The target is a DNA-binding protein of the MmcQ/YjbR family, from the Terrabacteria group. Its site is mostly helical and combines a leucine-rich patch with polar and acidic side chains and a run of arginines.

Target sequence: MMDVPRDKLGLAGTGNAEVLNVKCAPLLVGSLWLQAGFLPAYHMNKSSWVSILLNGTVSNEEIKNLIDMSYTLVQAKRRRKSRDCED

The binder is a 120-residue nanobody (VHH) that starts as: QVQLQESGGGLVQPGGSLRLSCAASGSSSDILLTGWYRQAPGKQREQVATIDRKSHTLYADSVKGRFTISRDNAKNTVYLQMNSLKPEDTAVYYCNAYYEDYNDDESDSWGQGTQVTVSS

Predicted structure:
């Protein structure tokens, strides 16, 4: 989670907004940008990450599923690299 | 490479049901995410439903409660059960598999698409 000035996110108003970055497949990233509550990733690779605006627009259930999917993507890559280290 | 074979599309009346299948072959054990996407004429392709290796799911708001994505690991197949179909669900439906190749690169594969038409 991070607290970001609204103008850095392209949002109207003053002050900060709370966002969460999650890793996504690139195709899913583009699809999510079409929906309310999703923004191009702040300070992460925008082609494989998305920012979730934590203002209630995206449901808690959906946020949890996206976090779990993000973890699965990261964990699969870490597990594969661990298996390859004996070469 | 991952290869995908879609089936189950067709013509159905409003309120009806269809079940789409996406059978994966090739290097299917490396699939991280499988999803269904749809595109109607003149519209952008949109995500419909996505499932990961642990069966976490994500649905578009327009299909929540009507569509269910599921997987059968023994058959390397992902299904989309579509219930309470509406004319606005009319589109070509595409399966996409997102996977890691042997070189630690990320890639995706598309099926050829299957037409779903909901018409009275």
């Amino acid at each position: 989670m991070m607290d970001v000035p609204r103008d850095k996110l392209g949002l109207a108003g003053t002050g900060n907004a709370e966002v969460l970055n999650v890793k996504c497949a690139p195709l899913l990233v583009g699809s999510l940008w079409l929906q309310a509550g999703f923004l191009p990733a702040y300070h992460m690779n925008k082609s494989s990450w998305v920012s979730i605006l934590l203002n209630g627009t995206v449901s808690n259930e959906e946020i949890k599923n996206l976090i779990d999917m993000s973890y699965t993507l990261v964990q699969a890559k870490r597990r594969r690299k661990s298996r390859d280290c004996e070469d | 490479q991952v290869q995908l074979q879609e089936s189950g599309g067709g013509l159905v009346q409003p309120g009806g049901s269809l079940r789409l299948s996406c059978a994966a072959s090739g290097s299917s054990s490396d699939i991280l995410l499988t999803g269904w996407y749809r595109q109607a004429p003149g519209k952008q392709r949109e995500q419909v439903a996505t499932i990961d290796r642990k069966s976490h799911t994500l649905y578009a708001d327009s299909v929540k409660g009507r569509f269910t994505i599921s997987r059968d690991n023994a058959k390397n197949t992902v299904y989309l059960q579509m219930n309470s179909l509406k004319p606005e669900d009319t589109a070509v439906y595409y399966c996409n598999a997102y996977y890691e190749d042997y070189n630690d690169d990320e890639s995706d594969s598309w099926g050829q698409g299957t037409q779903v038409t909901v018409s009275s």

Numbering is sequential along each chain, with no antibody scheme. Nothing here is measured: all structures and effects on binding are computed predictions. Each mutant is made from the parent, the best design so far, and compared with it.

Thr50Phe/Asp52Ser changes two CDR2 residues that rest against target Met69. For this mutant, the predicted strength of binding shrinks, and the starting design remains the parent. The complex cannot be modelled with confidence, so the new contacts are unknown. A phenyl ring may crowd Met69, or the loop may need its aspartate, but the two effects cannot be separated.

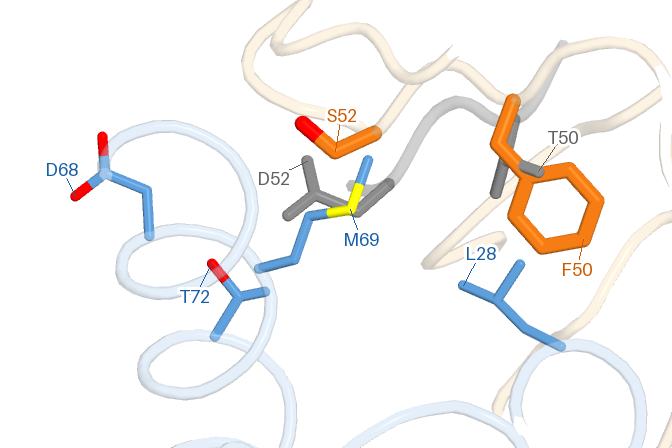
Thr50Phe/Asp52Ser, with old side chains in gray, new ones in orange, and target Leu28, Asp68, Met69 and Thr72 in blue. These views use one predicted model apiece and draw its polar contacts as dashes; some don't hold up in repeat predictions, and the text doesn't count them.

Asp104Gln/Asp105Leu removes two CDR3 charges. Asp104 forms a salt bridge with target Arg80, while Asp105 has no stable partner. The binder is expected to bind as before, and neither mutation is kept. Gln104 lies against Arg80, Leu105 stays free, and binder Asp52 loses touch with target Met69. The salt bridge seems dispensable in this parent.

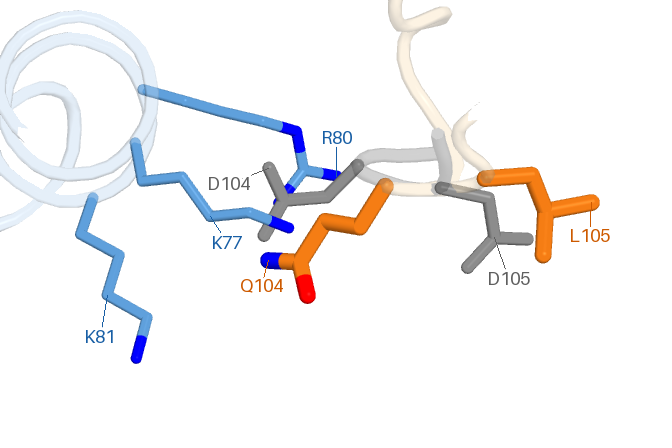
Asp104Gln/Asp105Leu with target Lys77, Arg80 and Lys81.

Asp52Pro/Tyr102Phe alters a CDR2 residue touching target Met69 and a CDR3 residue with no lasting contact. It yields a binder predicted to grip less firmly than the parent, and is dropped. No reliable pose emerges. Proline may distort CDR2 by restricting its backbone, although neither mutation is tested alone.

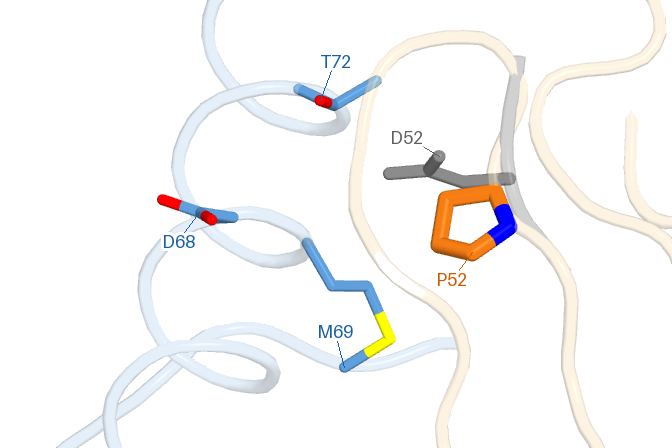
Asp52Pro with target Asp68, Met69 and Thr72.

Tyr102Gln replaces that same unengaged tyrosine. The change is computed to be neutral for binding, so the parent stands. Gln102 finds no partner either, which probably explains the tolerance. Elsewhere, binder Glu100 gains a salt bridge to target Arg80, and binder Asp52 leaves target Met69.

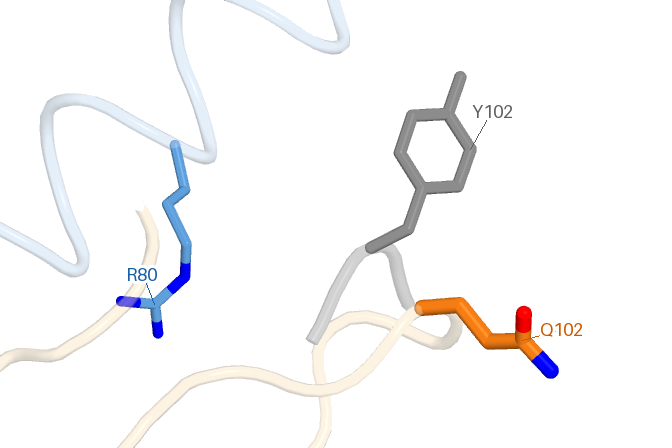
Tyr102Gln with target Arg80.

In Glu100Gln/Asp104Glu, the original Glu100 only grazes target Ala76 and Lys77, while Asp104 pairs with target Arg80. The predicted result for binding is parity with the parent, which is retained. Gln100 grazes the same residues, and the longer Glu104 keeps just a faint contact with Arg80. Again, that ion pair appears to add little here.

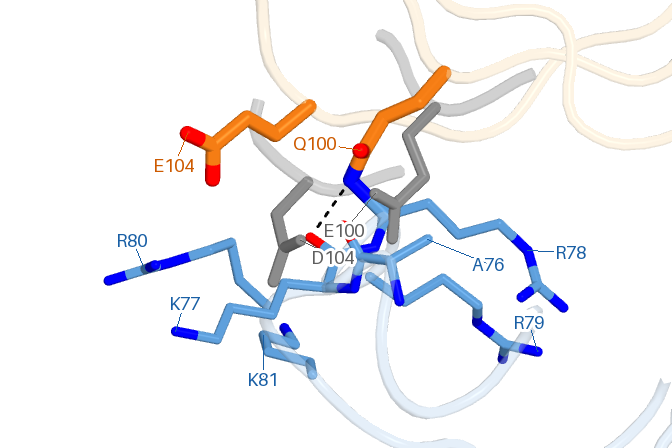
Glu100Gln/Asp104Glu beside the target stretch from Ala76 to Lys81.

Asp30Glu lengthens a CDR1 side chain that has no regular contact with the target. The modelled strength of binding persists, and the mutation is not adopted. Glu30 reaches target Arg79 to form a salt bridge, and binder Glu100 settles against target Arg80 to form another. Exposed charge pairs may barely repay the cost of displacing water.

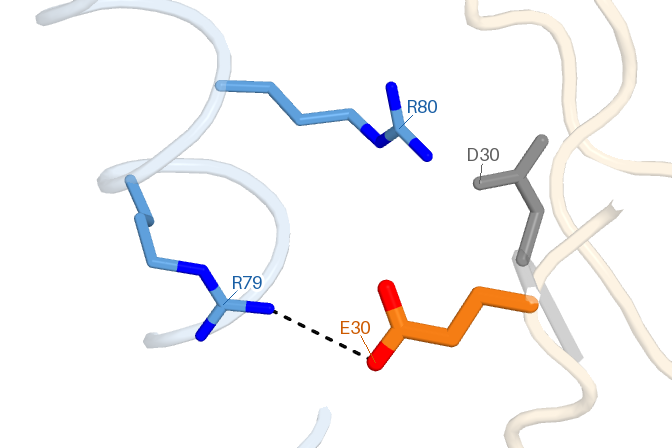
Asp30Glu with target Arg79 and Arg80.

Asp101Gly strips the side chain from a CDR3 residue with no steady partner. The binder is predicted to bind as readily as before, leaving the parent unchanged. Gly101 only brushes target Arg80, so presumably little is lost or gained.

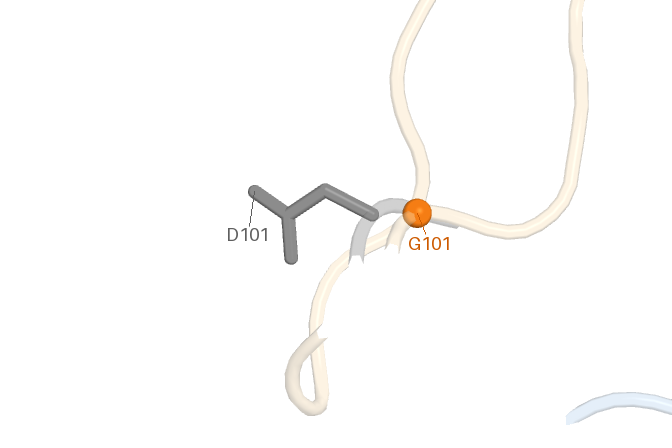
Asp101Gly, with no target residue near enough to draw.

Glu100Ser shortens the residue that skims target Ala76 and Lys77. The resulting binder is expected to grip just as firmly as the parent and does not replace it. Ser100 lightly touches target Arg80, apparently trading one marginal contact for another.

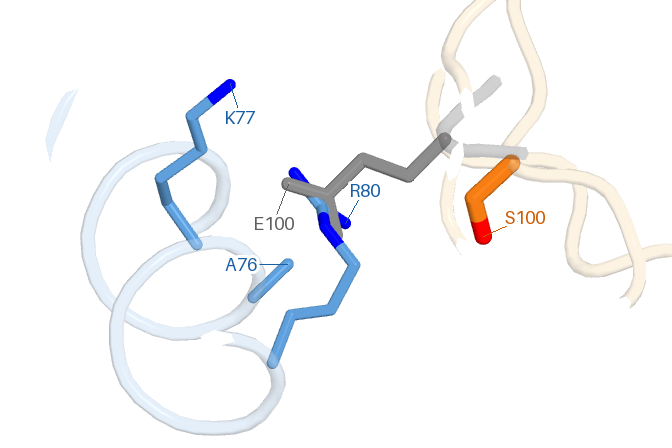
Glu100Ser with target Ala76, Lys77 and Arg80.

Glu106Asp shortens a CDR3 acid that pairs with target Lys23. The change is predicted to be neutral for binding and is set aside. Asp106 pairs with target Lys77 instead, which suggests that either lysine can satisfy the charge.

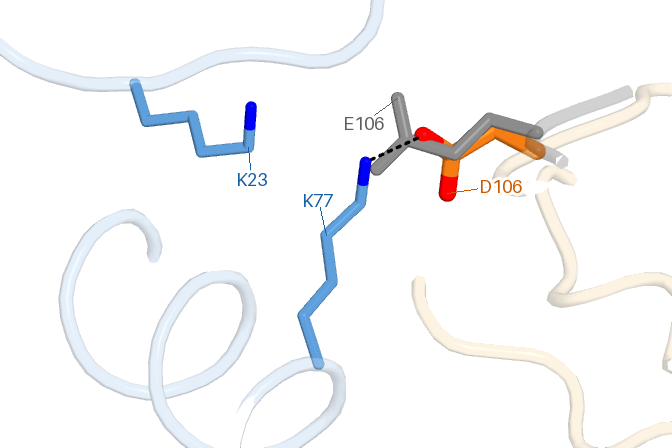
Glu106Asp with target Lys23 and Lys77.

Lys54Leu puts a hydrophobic side chain in place of a CDR2 lysine that makes no consistent contact. Computed binding comes out level with the parent, which stays. Leu54 just reaches target Thr72, and binder Glu100 leans on target Arg80. The leucine probably buries too little surface to matter.

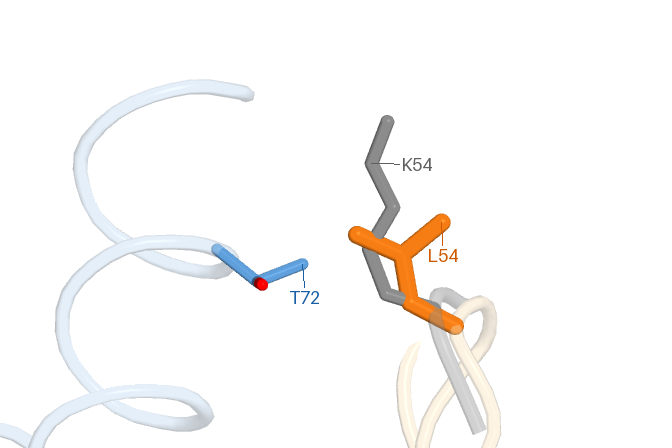
Lys54Leu with target Thr72.

Asp101Gln swaps the unpartnered CDR3 aspartate for a neutral amide. The predicted strength of binding holds steady, and the mutant is not taken forward. Gln101 makes a backbone hydrogen bond to target Arg80, which binder Glu100 now also touches. Taken with the glycine result, this suggests that the side chain at 101 matters little.

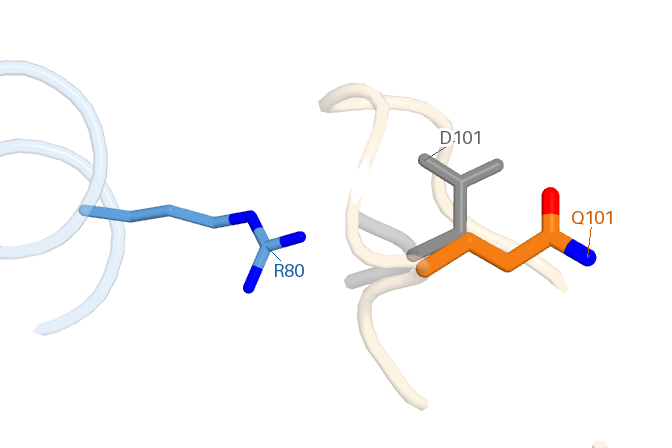
Asp101Gln with target Arg80.

Asp104Trp puts a large aromatic where aspartate pairs with target Arg80. The binder is modelled as binding much as before, so the parent is kept. Trp104 lies against target Arg80 and Arg83 and makes a backbone hydrogen bond to Arg80, while binder Glu100 takes over the salt bridge. These contacts may simply compensate for the one removed.

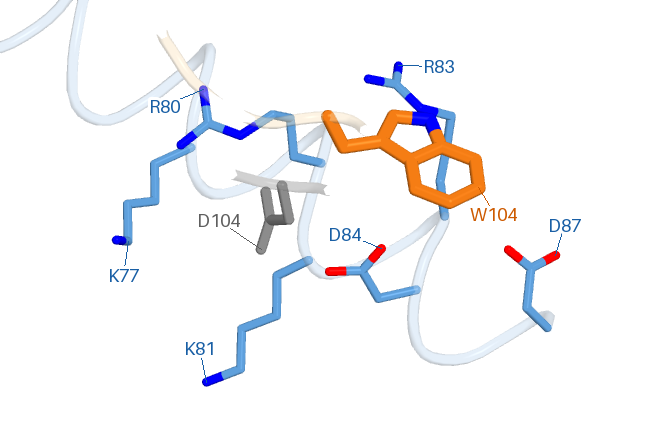
Asp104Trp with target residues including Lys77, Arg80 and Arg83.

His56Ser removes a CDR2 ring that presses on target Asp68. It yields a binder predicted to grip more firmly, and this becomes the parent. Ser56 only skims target Asn65, Asp68 and Met69, but binder Arg53 now meets target Thr72, and binder Leu58 meets Met69. The smaller residue probably lets its neighbours sit closer to the helix.

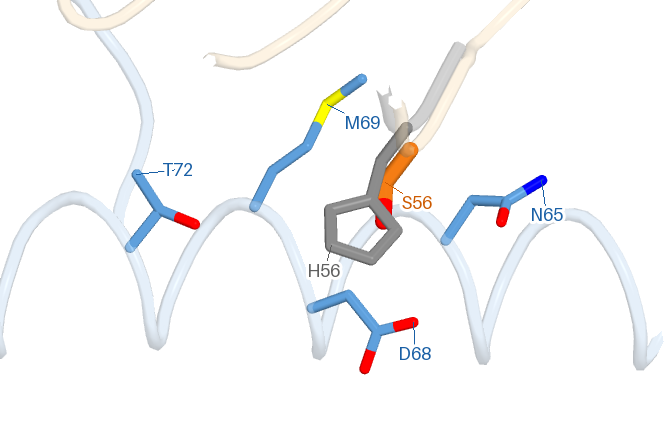
His56Ser with target Asn65, Asp68, Met69 and Thr72.

Leu58Ile/Glu100Leu changes CDR2 and CDR3 together. In the new parent, Leu58 contacts target Leu28, Glu62, Leu66 and Met69, and Glu100 contacts target Ala76 and Arg80. The change helps predicted binding, and both mutations are carried forward. The binder shifts on the target, placing Ile58 against target Leu32 and Gln35, with Leu100 on Ala76.

Other contacts move with it. Binder Leu32 exchanges target Ala76 for Thr72, binder Leu33 moves from target Leu73 to Leu28, and framework Gln47 leaves target Leu28 to hydrogen-bond with target Ser31. Leucine plausibly suits the nonpolar Ala76 better than glutamate does, and the differently branched isoleucine may favor the new seating, but neither mutation can be credited alone.

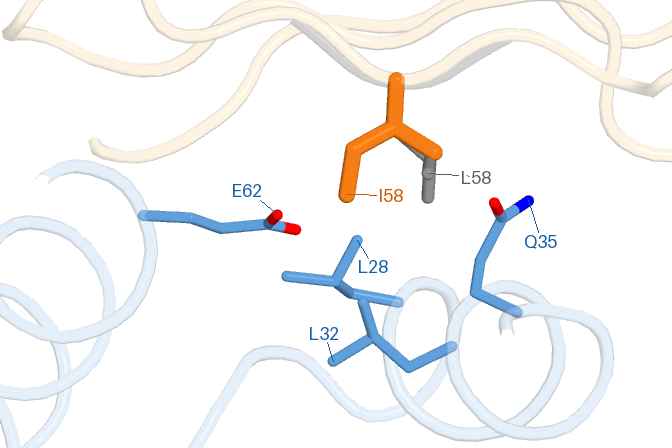
Leu58Ile with target Leu28, Leu32, Gln35 and Glu62, the old binder superimposed on the new pose.

Asp30Glu is now made in this parent, where Asp30 faintly touches target Thr72. The predicted outcome for binding is parity, and aspartate stays. Glu30 has no stable contact and lacks its earlier bridge to target Arg79. The position seems peripheral in both poses.

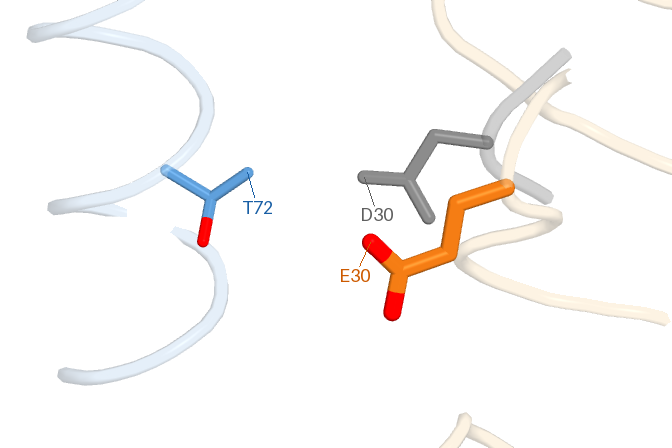
Asp30Glu with target Thr72.

Tyr102Arg adds a positive charge where the tyrosine still has no settled contact. The expected strength of binding persists, with no change of parent. Arg102 is also unengaged, and is presumably too far from the target's arginines for repulsion to matter.

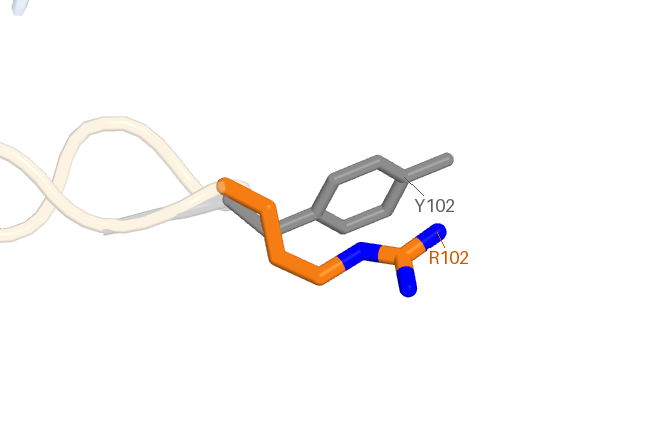
Tyr102Arg, with no target residue within drawing range.

Lys54Gly removes a CDR2 side chain that, in this parent, rests on target Asn65. The binder is now predicted to bind more readily, and it becomes the parent. Gly54 makes a backbone hydrogen bond to Asn65, while binder Asn96 loses contact with target Leu27. Glycine's small size and flexibility may let the main chain approach the helix. Leucine, neutral here earlier, offers neither, although it was tried before the pose shifted.

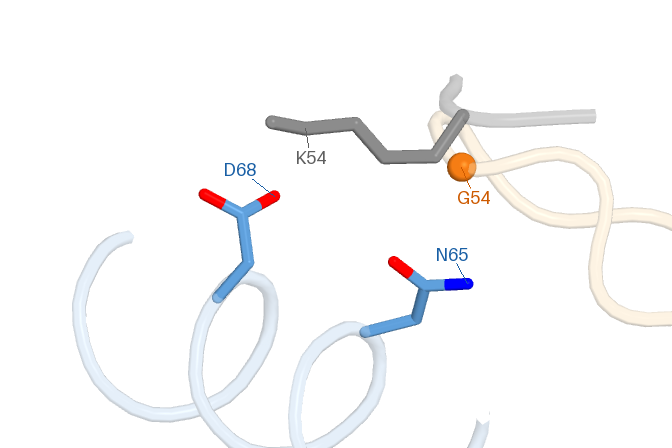
Lys54Gly with target Asn65 and Asp68.

Leu32Ala/Asp104Phe alters CDR1 and CDR3. Binder Leu32 sits against target Thr72 and Leu73. Asp104 by now touches target Ala76, Arg79 and Arg80, with salt bridges to Arg79 and Arg83 and a backbone hydrogen bond to Arg80. The mutant is predicted to grip far less firmly than the parent and is discarded.

Ala32 scarcely reaches Thr72 and Leu73, and Phe104 merely rests on Arg80. In CDR2, Arg53 loses its salt bridge to target Asp68, and Gly54 and Ser56 lose their hydrogen bonds to target Asn65. Reduced hydrophobic contact, lost charge pairing or both may unseat the binder. The earlier tolerance at 104 belongs to a different pose and does not settle which.

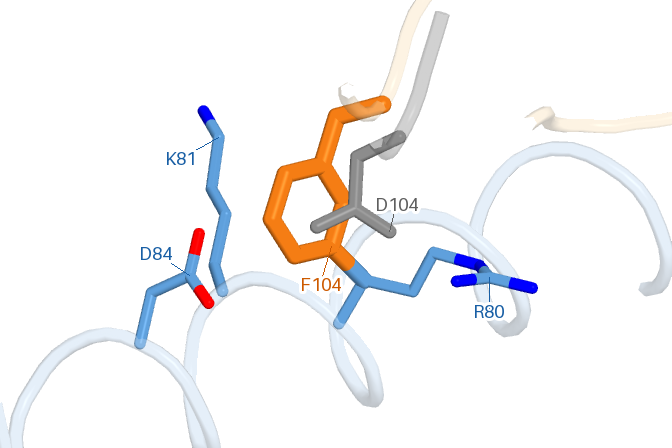
Asp104Phe with target Arg80, Lys81 and Asp84, the old binder superimposed on the new pose.

The best design overall is Lys54Gly/His56Ser/Leu58Ile/Glu100Leu. It is predicted to bind far better than the start, and its interface is modelled with confidence.

Final sequence: QVQLQESGGGLVQPGGSLRLSCAASGSSSDILLTGWYRQAPGKQREQVATIDRGSSTIYADSVKGRFTISRDNAKNTVYLQMNSLKPEDTAVYYCNAYYLDYNDDESDSWGQGTQVTVSS

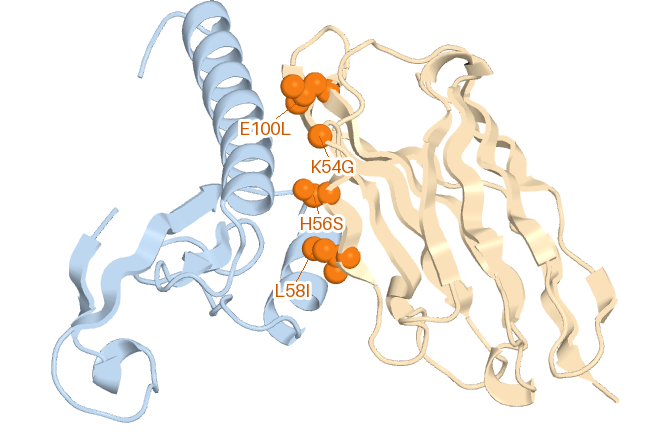
The final complex, with the target pale blue, the binder pale orange and the Lys54Gly/His56Ser/Leu58Ile/Glu100Leu changes as orange spheres.

The predictions favor a binder that covers this target's nonpolar surface with aliphatic and aromatic side chains. Binder Leu32 and Tyr98 share target Leu73, with Tyr98 also on target Ala25 and Pro26. Binder Leu33 covers target Leu28 and Met69, and framework Tyr37 and Trp110 cover target Leu27. Ile58 and Leu100, favored as a pair, extend this cover to target Leu32 and Ala76. In CDR2, small residues are preferred at 54 and 56, where glycine and serine hydrogen-bond to target Asn65.

Complementary charges surround these contacts: binder Arg53 faces target Asp68, and binder Asp104, Asp105 and Glu106 meet target Arg79, Arg80, Arg83 and Lys23. Extra contacts with those arginines bring no predicted gain by themselves, nor do the substitutions tried alone at binder positions 30, 101 and 102. The changes to avoid, each seen only as a pair, are bulk at 50 with serine at 52, proline at 52 with phenylalanine at 102, and above all trimming binder Leu32 while replacing the acid at 104 with an aromatic.